The binder, a nanobody, covers a mixed surface on Probable transcriptional regulatory protein SUN_1622. Helices supply a greasy patch bordered by glutamate, lysine and arginine, and a second helical stretch adds exposed phenylalanines. Neighbouring strands contribute polar edges and an isoleucine. A good partner therefore has to satisfy both oil and charge. Every structure and binding outcome described here comes from a prediction model, not from a laboratory measurement.

Target sequence: MGRAFEYRKAAKMKRWGTMSRVFPKLGKIITMAAKEGGLDPDMNPKLRTAILNAKAQNMPKDNIDAAIKRAAAKDAADIKEITYDVKAHYGVQMIVECATDNHTRTVANVKAILNRNGGEMLTSGSLNFMFTKKAVFVFDKTDDMDLEELELDLIDYGLEEIEEDVEPQENGNDKAIVRIYGEFTSFGELSKALEDKGIEVKKATIEYIANTPVELDEKQLEEIEALIDKLEDDEDVQNVFTNIN

Starting nanobody sequence: DVQLVESGGGLVNPGGSLRLSCAASGRTFSDYYYGWFRQAPGKEREFVVAIKPNGGTIDAVSLEGRFTISRDNAKNTVYLQINSLRPEDTAVYYCASIFALPFVTLEVEEEYAYWGQGTLVTVSS

Backbone model:
């Protein structure tokens, strides 16, 4: 949770490569949500959340609209969600979330990436006690926000932690943000509480947070980041969560 | 915040059928996944079946398709149809729900935020 320096460096490099690789993945989640709950975001909170997260990644409106339209196609793919437990060198553990229309392809590809890069797929559930699922919300910090008051207000809705951070902008300036964590089962309650307070949320996700993070030196981190990059290059991989501090 | 009330339990003969209902209130019904769990006397609570907003279902493989979930969005109600009842189906049946999000594991009871009080199904021997 004190990883702003390393995250900002990785985010800048990822942003330059990410538009060509991340937009299709965001589109998959939008299409899946629209197929499940309908094409109208006002009537479909899973879709609304997916669009919110896509906008935060600067996904163009035309790309978002196209992803929604794909859900209505007669031959729209039936996308399934799969999660893999993974270990790598140096005590690194990973949760790999995938969205796929062909789980056999996905498991084969992920295993191949792992085998070539010092990783190993574990038996499902092996990492259950190593990570905790959390509801995570991010929004811009405004000058009129009283974070102590906000913390007190949100505790009744499942808030566990509130922190300030900075988010790098393309123009080189940092922007103050607030990040909150809550129980994953409190996602709906926290989301509604933020909405009722008029707070415009920029990110609303469930994330795996490592219970006991590991520290890596620079060479070790470079090796593991290369593995993570190869996993994230796979079209079926949505998210990679790690125990790296 | 979401309230779930099960009904339809009772005493049934072996080989019979029963339909359980779960009335949901307090939030937008269509925004949630719903699941049925059951707890037999002296046993752990176990997953039976779950349903997504679009009607897609996830069934416990061990129950051999005898349990069918459905939802009626107009009535804010989830149903569990139990066919070919056996004495080992005797249990308290619970309805549960959670806000629809990607990567929720519907077979795991710890994933669910809201639970009903349960309705008892007894299959006579």

Numbering runs sequentially along each chain as shown. In the starting design, the binder's CDR1 and CDR2 lie mostly over target Glu36, Pro45 and Lys46, while its long CDR3 reaches target Phe184, Phe187, Ile206 and the strand around Glu81. Each step below tests one or more swaps against the parent, meaning the best design so far.

The first step combines D31I in CDR1 with F103T in CDR3, and predicted affinity is much lower, so the starting design remains the parent. Binder Asp31 lies against target Pro45. Binder Phe103 bonds to Glu81 through its backbone and covers Glu81, Glu97, Cys98 and Gln238. The variant's placement is too uncertain for its new contacts to be read. One plausible cost is the loss of a large aromatic side chain at 103, since threonine is much smaller.

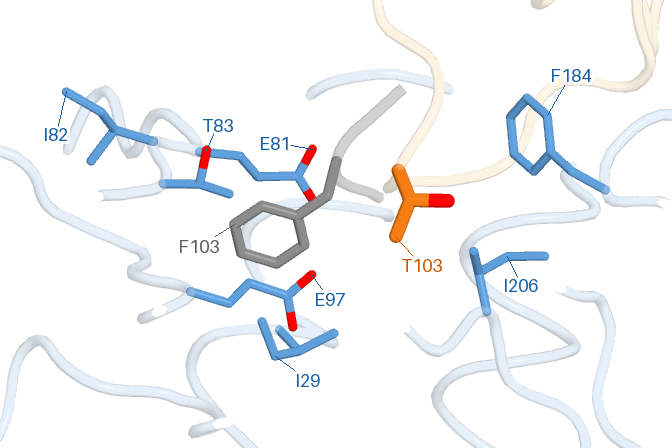
Close-up of F103T, with the old side chain in gray, the new one in orange and target residues, including Glu81 and Glu97, in blue. Throughout, dashed lines are the polar contacts of just the one model drawn; the discussion ignores those that don't recur across predictions.

The next step pairs L101W and E111Y, both in CDR3; computed binding goes down sharply, and the parent stays. Binder Leu101 touches target Phe187 and Ile206, and tryptophan keeps both while adding Phe184. Binder Glu111 forms a salt bridge with target Lys133, whereas tyrosine only rests against that lysine and Phe184. The lost charge pairing may contribute, though the larger side chain at 101 could matter too.

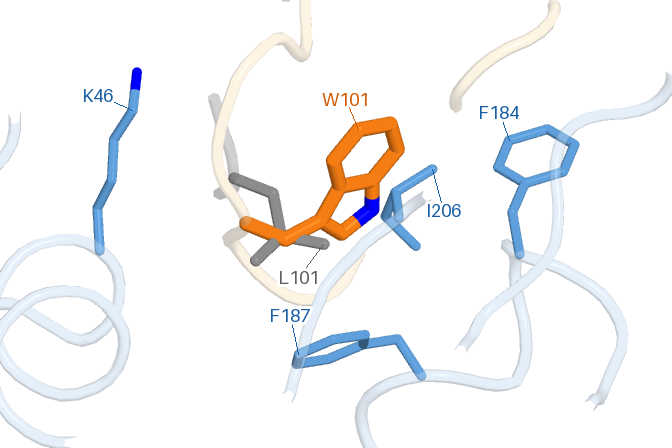
Close-up of L101W beside target Lys46, Phe184, Phe187 and Ile206.

I98V and Y114E, again in CDR3, form the following step. Together they are predicted to be harmless, leaving binding about the same, and they are not carried forward. Position 98 grazes target Phe184 and Thr185 in the parent; valine settles against Phe184. Binder Tyr114 hydrogen-bonds to target Glu189, and glutamate makes no steady contact in its place. Binder Leu101 also gains Thr49. The contacts do not show why losing the tyrosine's bond has so little predicted cost.

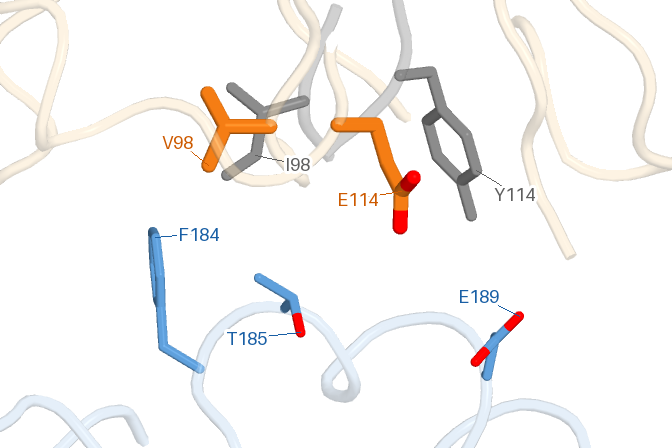
Close-up of I98V and Y114E near target Phe184, Thr185 and Glu189.

With E111I and Y112P, two adjacent CDR3 swaps, predicted affinity is much lower than the parent's, and the parent is kept. Isoleucine at 111 cannot replace the salt bridge to target Lys133 and only skims Phe184 and Thr185. Proline at 112 gains Phe184. Elsewhere, binder Ala100, Leu101 and Pro102 pick up Lys46, Thr49 and Ile29 respectively, but Asp31 and Phe99 both leave Pro45, and Ala113 leaves Thr185. Removing the negative charge facing Lys133 is a likely part of the problem, although the two swaps cannot be separated.

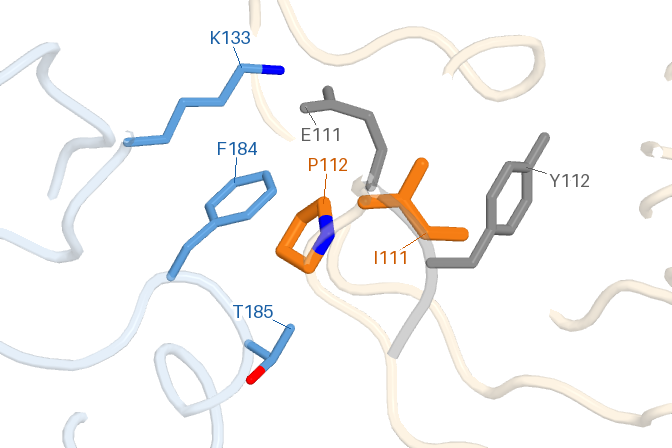
Close-up of E111I and Y112P near target Lys133, Phe184 and Thr185.

Another step joins N54D in CDR2 to F99W in CDR3, and computed binding barely moves; the parent is unchanged. Binder Asn54 shares a backbone-to-backbone hydrogen bond with target Glu36, and aspartate keeps only the contact. At 99, tryptophan stays on target Pro45 and Gly188 but gives up Phe187, while binder Ile98 gains Phe184. Keeping a broad aromatic ring at 99 may help to hold binding level.

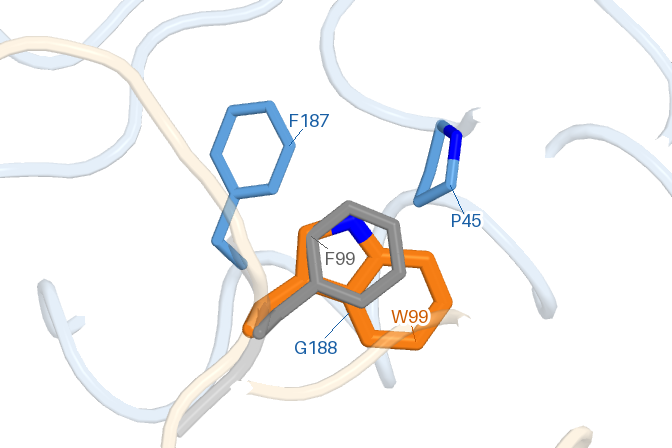
Close-up of F99W near target Pro45, Phe187 and Gly188.

Three CDR3 swaps come next, F99Y, P102F and V108E, and predicted affinity is higher, making this design the new parent. Tyrosine at 99 keeps the contacts with target Pro45, Phe187 and Gly188 and adds a hydrogen bond to Arg48. At 102, proline touches only Lys46, whereas phenylalanine also reaches Ile29, Met32, Ala33 and Ala50. Position 108 has no steady target contact before or after. The extra greasy contact at 102 probably helps, but the swaps are not tested apart.

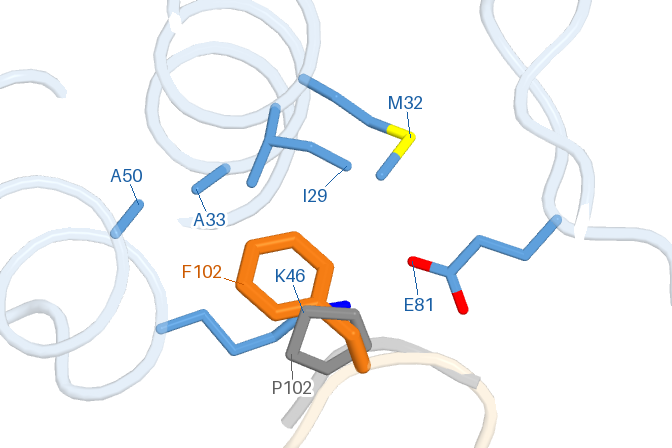
Close-up of P102F over target Ile29, Met32, Ala33, Lys46 and Ala50, with Glu81 nearby.

From this parent, a step applies Y33L in CDR1 with Y99N and F103W in CDR3, and the set is predicted to be very harmful; it is dropped. Binder Tyr33 hydrogen-bonds to target Glu36 and Lys46, Tyr99 holds the Pro45, Arg48 and Phe187 area, and Phe103 sits at Glu81, Glu97 and Cys98. The model cannot place the variant reliably, so its replacement contacts are unknown. Leucine cannot form the hydrogen bonds made by the tyrosine side chain at 33, which offers one possible reason.

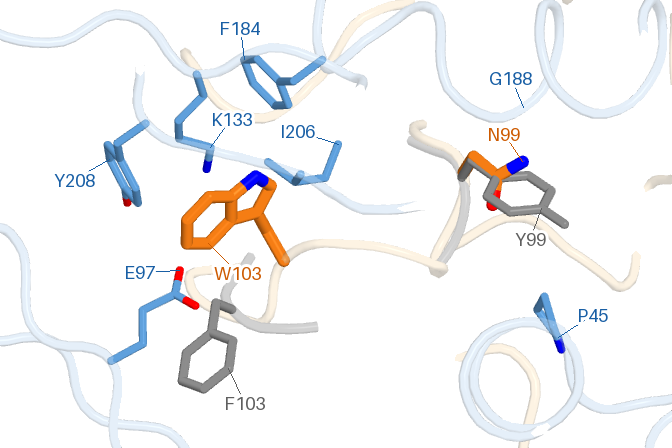
Close-up of F103W and Y99N, with the variant laid onto the earlier design's pose, near target Pro45, Glu97, Phe184 and Gly188.

N54D in CDR2 returns alongside F102Y and F103L in CDR3, and computed binding goes down by a large margin, so the parent holds. Binder Asn54 has been hydrogen-bonding to the backbone of target Glu36; aspartate merely skirts Gly37, Gly38 and Met43. Tyrosine at 102 trades most of the helical greasy patch for Lys46, Glu81 and a hydrogen bond to the backbone of Ile206. Leucine at 103 has no steady contact. Binder Arg27 gains Lys192 and a salt bridge with Asp196, but Tyr33 loses its bond to Glu36 and Lys52 its contact there. Swapping aromatic Phe103 for smaller leucine may weaken the strand side.

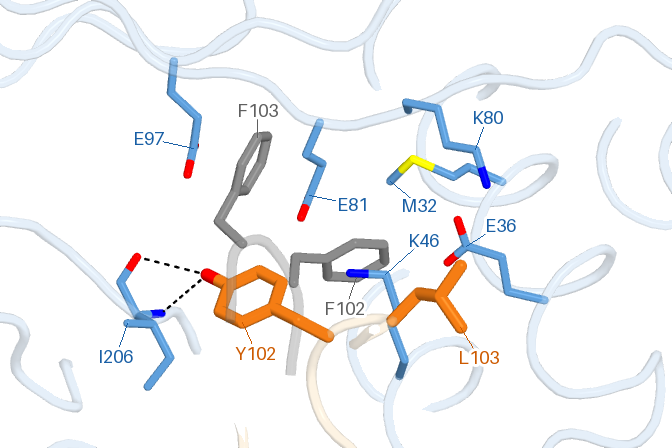
Close-up of F102Y and F103L near target Met32, Lys46, Glu81, Glu97 and Ile206.

P53V in CDR2 and L101Y in CDR3 are tried together, and they are predicted to be helpful; the pair is carried into a new parent. Valine at 53 touches target Pro45, where proline had no steady contact. Tyrosine at 101 keeps Phe187 and Ile206, adds Thr205 and hydrogen-bonds to the backbone of Ile206. Binder Asp1 also gains a backbone hydrogen bond to Glu189, while Phe102 loses Ala50. Tyrosine's mix of aromatic ring and polar group seems suited to 101, though valine may share the credit.

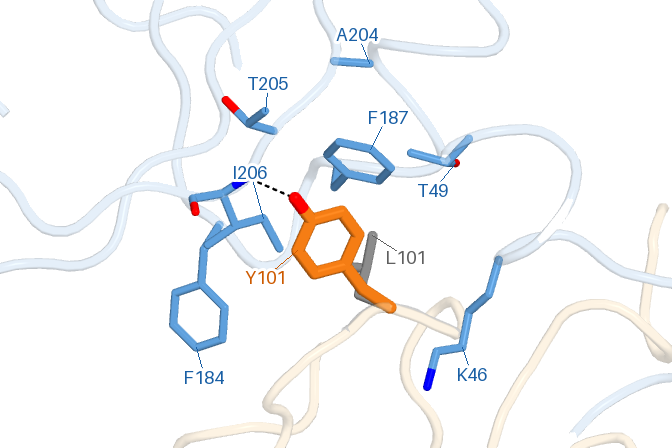
Close-up of L101Y near target Phe187, Thr205 and Ile206.

The step with Y101I and F102P, neighbours in CDR3, lowers predicted affinity, and the parent stays. Isoleucine still covers target Phe187 and Ile206 but loses Thr205 and the hydrogen bond. Proline at 102 retains Lys46 alone, giving up Ile29, Met32 and Ala33. Binder Tyr33 gains contact with Glu36, and Glu111 with Phe184. Less greasy coverage at 102 and a missing polar group at 101 could both count.

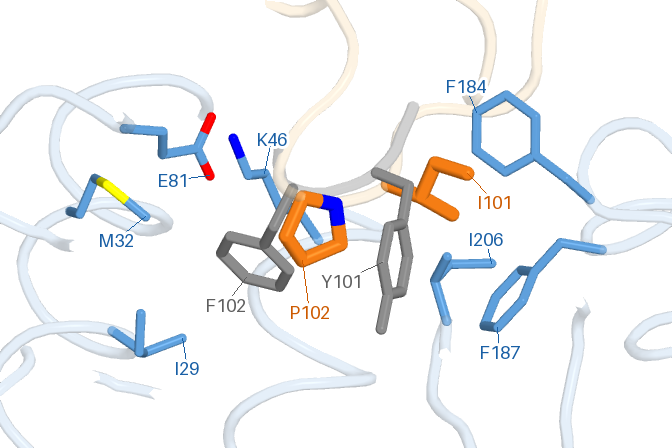
Close-up of Y101I and F102P near target Ile29, Met32, Lys46, Phe187 and Ile206.

Y33H in CDR1 joins Y101V and F102L in CDR3, and computed binding falls far below the parent's, which is retained. Histidine barely reaches target Glu36 and Lys46, to which Tyr33 hydrogen-bonds. Valine covers Phe184, Phe187 and Ile206 without tyrosine's bond to the Ile206 backbone. Leucine at 102 keeps Ile29 and Lys46, gains Glu81, and loses Met32 and Ala33; binder Val104 gains Phe184. The combined loss of polar bonds at 33 and 101 may explain much of the fall.

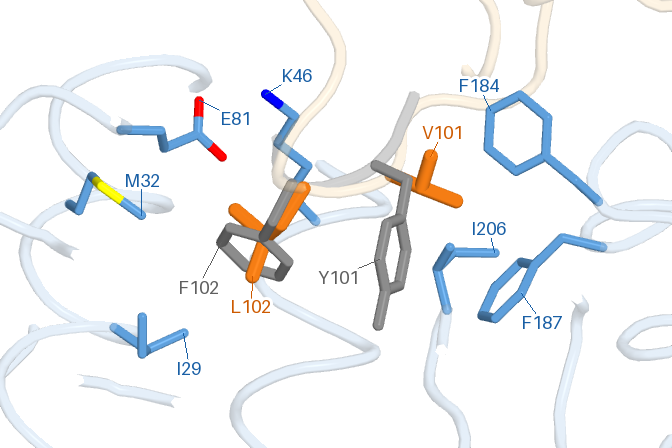
Close-up of Y101V and F102L near target Ile29, Met32, Lys46, Phe184, Phe187 and Ile206.

F103L and Y114K, both in CDR3, make up another step that is predicted to be very harmful and is set aside. Leucine at 103 still touches target Glu81 but loses the backbone hydrogen bond there, along with Glu97 and Cys98. Lysine at 114 makes no steady contact, ending tyrosine's bond to Glu189. Binder Tyr101 and Phe102 gain Thr49 and Ile206, yet hydrogen bonds from Asp1, Tyr99 and Tyr101 disappear. Leucine's smaller, non-aromatic side chain may be a poor substitute at 103.

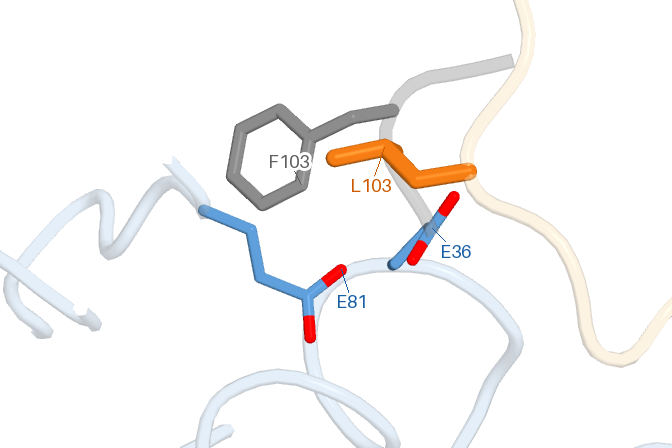
Close-up of F103L near target Glu36 and Glu81, with the old binder laid onto the new pose.

A step spanning all three CDRs applies D31G, N54I and Y114F, and predicted affinity is lower; the parent remains. Binder Asp31 now touches target Pro45 and forms a salt bridge with Arg48, but glycine only grazes the proline. Isoleucine at 54 moves from Glu36 to Gly37 and cannot make asparagine's hydrogen bond. Phenylalanine at 114 likewise loses the bond to Glu189. Binder Phe102 gains Ala50 as Val53 leaves Pro45. Losing polar and charged groups at a partly charged edge is a reasonable explanation.

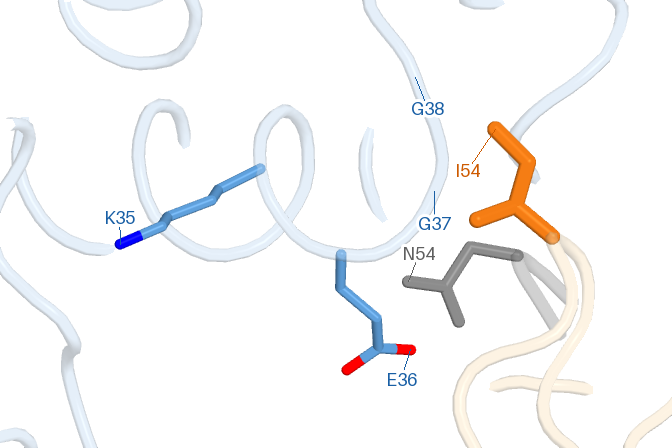
Close-up of N54I near target Lys35, Glu36, Gly37 and Gly38.

For Y33R in CDR1 with F102Y in CDR3, computed binding again drops heavily, and neither swap is kept. Arginine at 33 replaces hydrogen bonds to target Glu36 and Lys46 with a like charge close to Lys46. Tyrosine at 102 holds Ile29 and Lys46 but gives up Met32 and Ala33. Repulsion between the two positive charges is a likely contributor.

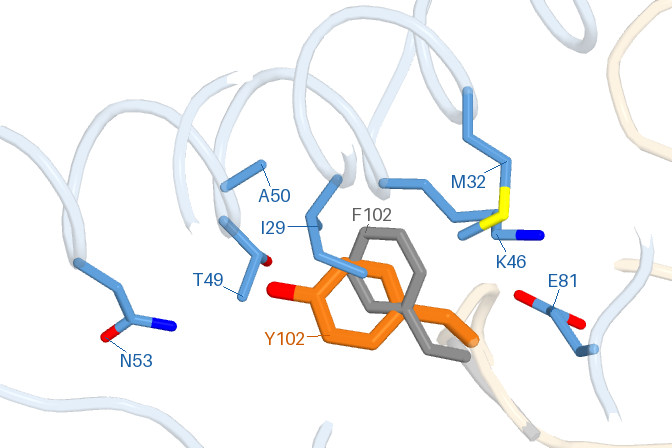
Close-up of F102Y near target Ile29, Met32, Lys46, Ala50 and Glu81.

N54G in CDR2 and V104I in CDR3 form a step that is predicted to be helpful, and the result becomes the parent. Glycine only brushes target Glu36 and Gly37, without asparagine's hydrogen bond to the Glu36 backbone. Isoleucine at 104 grazes Glu81 just as valine did. Binder Tyr33 gains contact with Glu36, while Glu111 loses its salt bridge with Lys133. These contacts do not account for the gain, and the step does not say which swap matters.

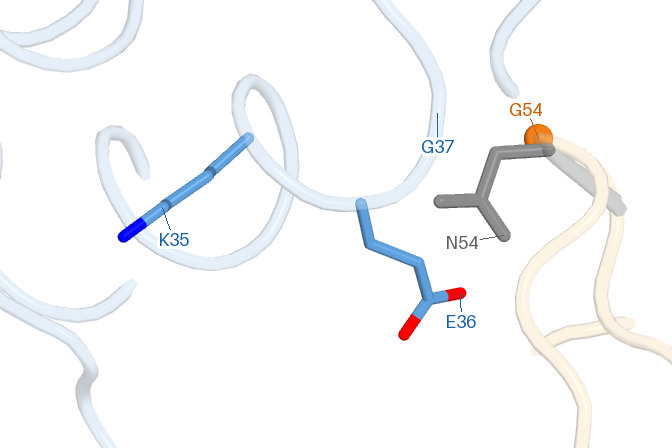
Close-up of N54G near target Lys35, Glu36 and Gly37.

Y33D in CDR1 and F102P in CDR3 are tested next, and predicted affinity is essentially level with the parent's, so the parent stands. Aspartate barely meets target Lys46 and loses tyrosine's contact and hydrogen bond with Glu36. Proline again keeps Lys46 but not Ile29, Met32 or Ala33. Binder Lys52 now has a like charge close to Lys46, while Glu111 regains its salt bridge with Lys133. That regained charge pairing may offset some losses, but the contacts leave the even result only partly explained.

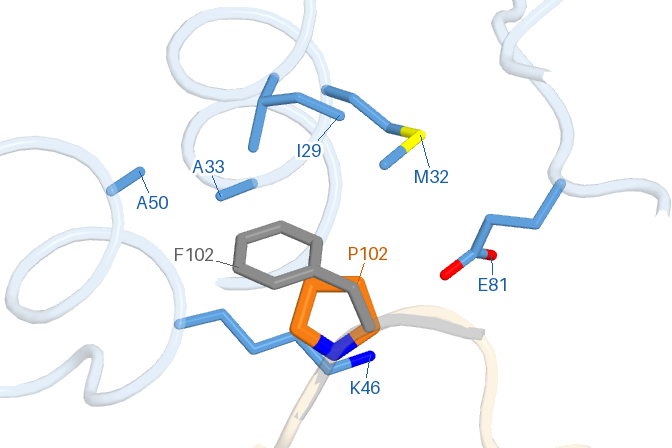
Close-up of F102P near target Ile29, Met32, Ala33, Lys46 and Ala50.

K52R in CDR2 accompanies Y99F and F102L in CDR3, and this trio is predicted to be harmless, with no clear change and no new parent. Arginine at 52 preserves both the contact and the salt bridge with target Glu36. Phenylalanine at 99 keeps Pro45, Phe187 and Gly188 but not the hydrogen bond to Arg48. Leucine at 102 retains Ile29 and Lys46 while losing Met32 and Ala33. Binder Tyr101 gains Thr49; Tyr33 loses its bond to Lys46, and Ala100 its contact there. The like-for-like charge at 52 and the aromatic ring at 99 probably limit the damage.

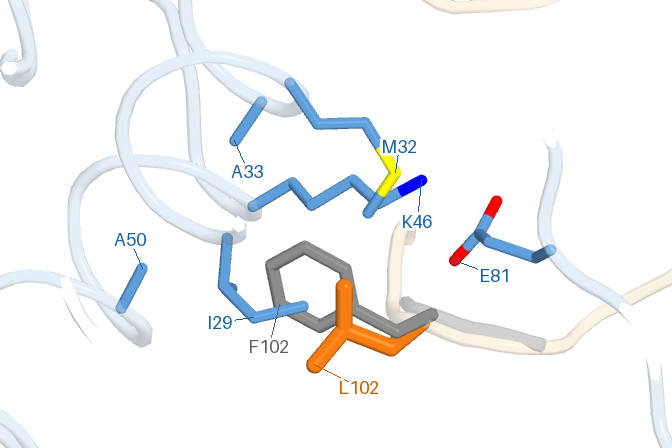
Close-up of F102L near target Ile29, Met32, Ala33, Lys46 and Ala50.

The overall best design is therefore the parent created by N54G and V104I, which also carries F99Y, P102F, V108E, P53V and L101Y. Its predicted affinity is much higher than the starting design's, and the model places its interface with confidence.

Best design sequence: DVQLVESGGGLVNPGGSLRLSCAASGRTFSDYYYGWFRQAPGKEREFVVAIKVGGGTIDAVSLEGRFTISRDNAKNTVYLQINSLRPEDTAVYYCASIYAYFFITLEEEEEYAYWGQGTLVTVSS

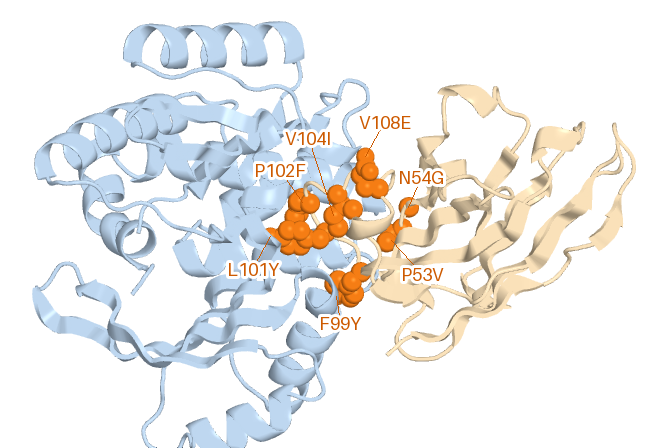
The whole final complex, with the target in pale blue, the binder in pale orange and the side chains that differ from the start as orange spheres.

The predictions favor a CDR3 that brings aromatic side chains to the target's greasy surfaces. Phenylalanine at 103 has the most consistent support: threonine, tryptophan and leucine all appear only in much weaker predicted designs, though always with other swaps. At 99, an aromatic ring against Pro45, Phe187 and Gly188 looks sufficient, since phenylalanine, tyrosine and tryptophan all occur in designs that hold up, while asparagine appears only in a sharply weaker one. Tyrosine is the favored choice at 101, where it combines contact with Phe187 and Ile206 with a hydrogen bond; tryptophan, isoleucine and valine accompany losses.

Phenylalanine at 102 suits the patch formed by Ile29, Met32 and Ala33, but it is not strictly required, because proline and leucine each occur once in a design that matches its parent. Tyrosine there appears only in much weaker combinations. At 33, tyrosine serves Glu36 and Lys46 well; leucine, histidine and arginine accompany large losses, while aspartate is tolerated in one pairing.

Around the edge, charge deserves care. A positive side chain at 52 matches Glu36, and Asp31 can pair with Arg48. Glutamate at 111 is worth keeping near Lys133, though its salt bridge comes and goes even among good designs. Tyr114 can bond to Glu189, but that bond alone does not appear essential. Glycine at 54 belongs to the best design, so asparagine's hydrogen bond seems dispensable, while isoleucine there appears in a weaker one. The main things to avoid are shrinking the aromatic side chain at 103, stripping polar groups from 33 and 101 together, and placing a positive charge at 33 beside Lys46. Because most swaps were tested in company, these remain computed preferences rather than proven rules.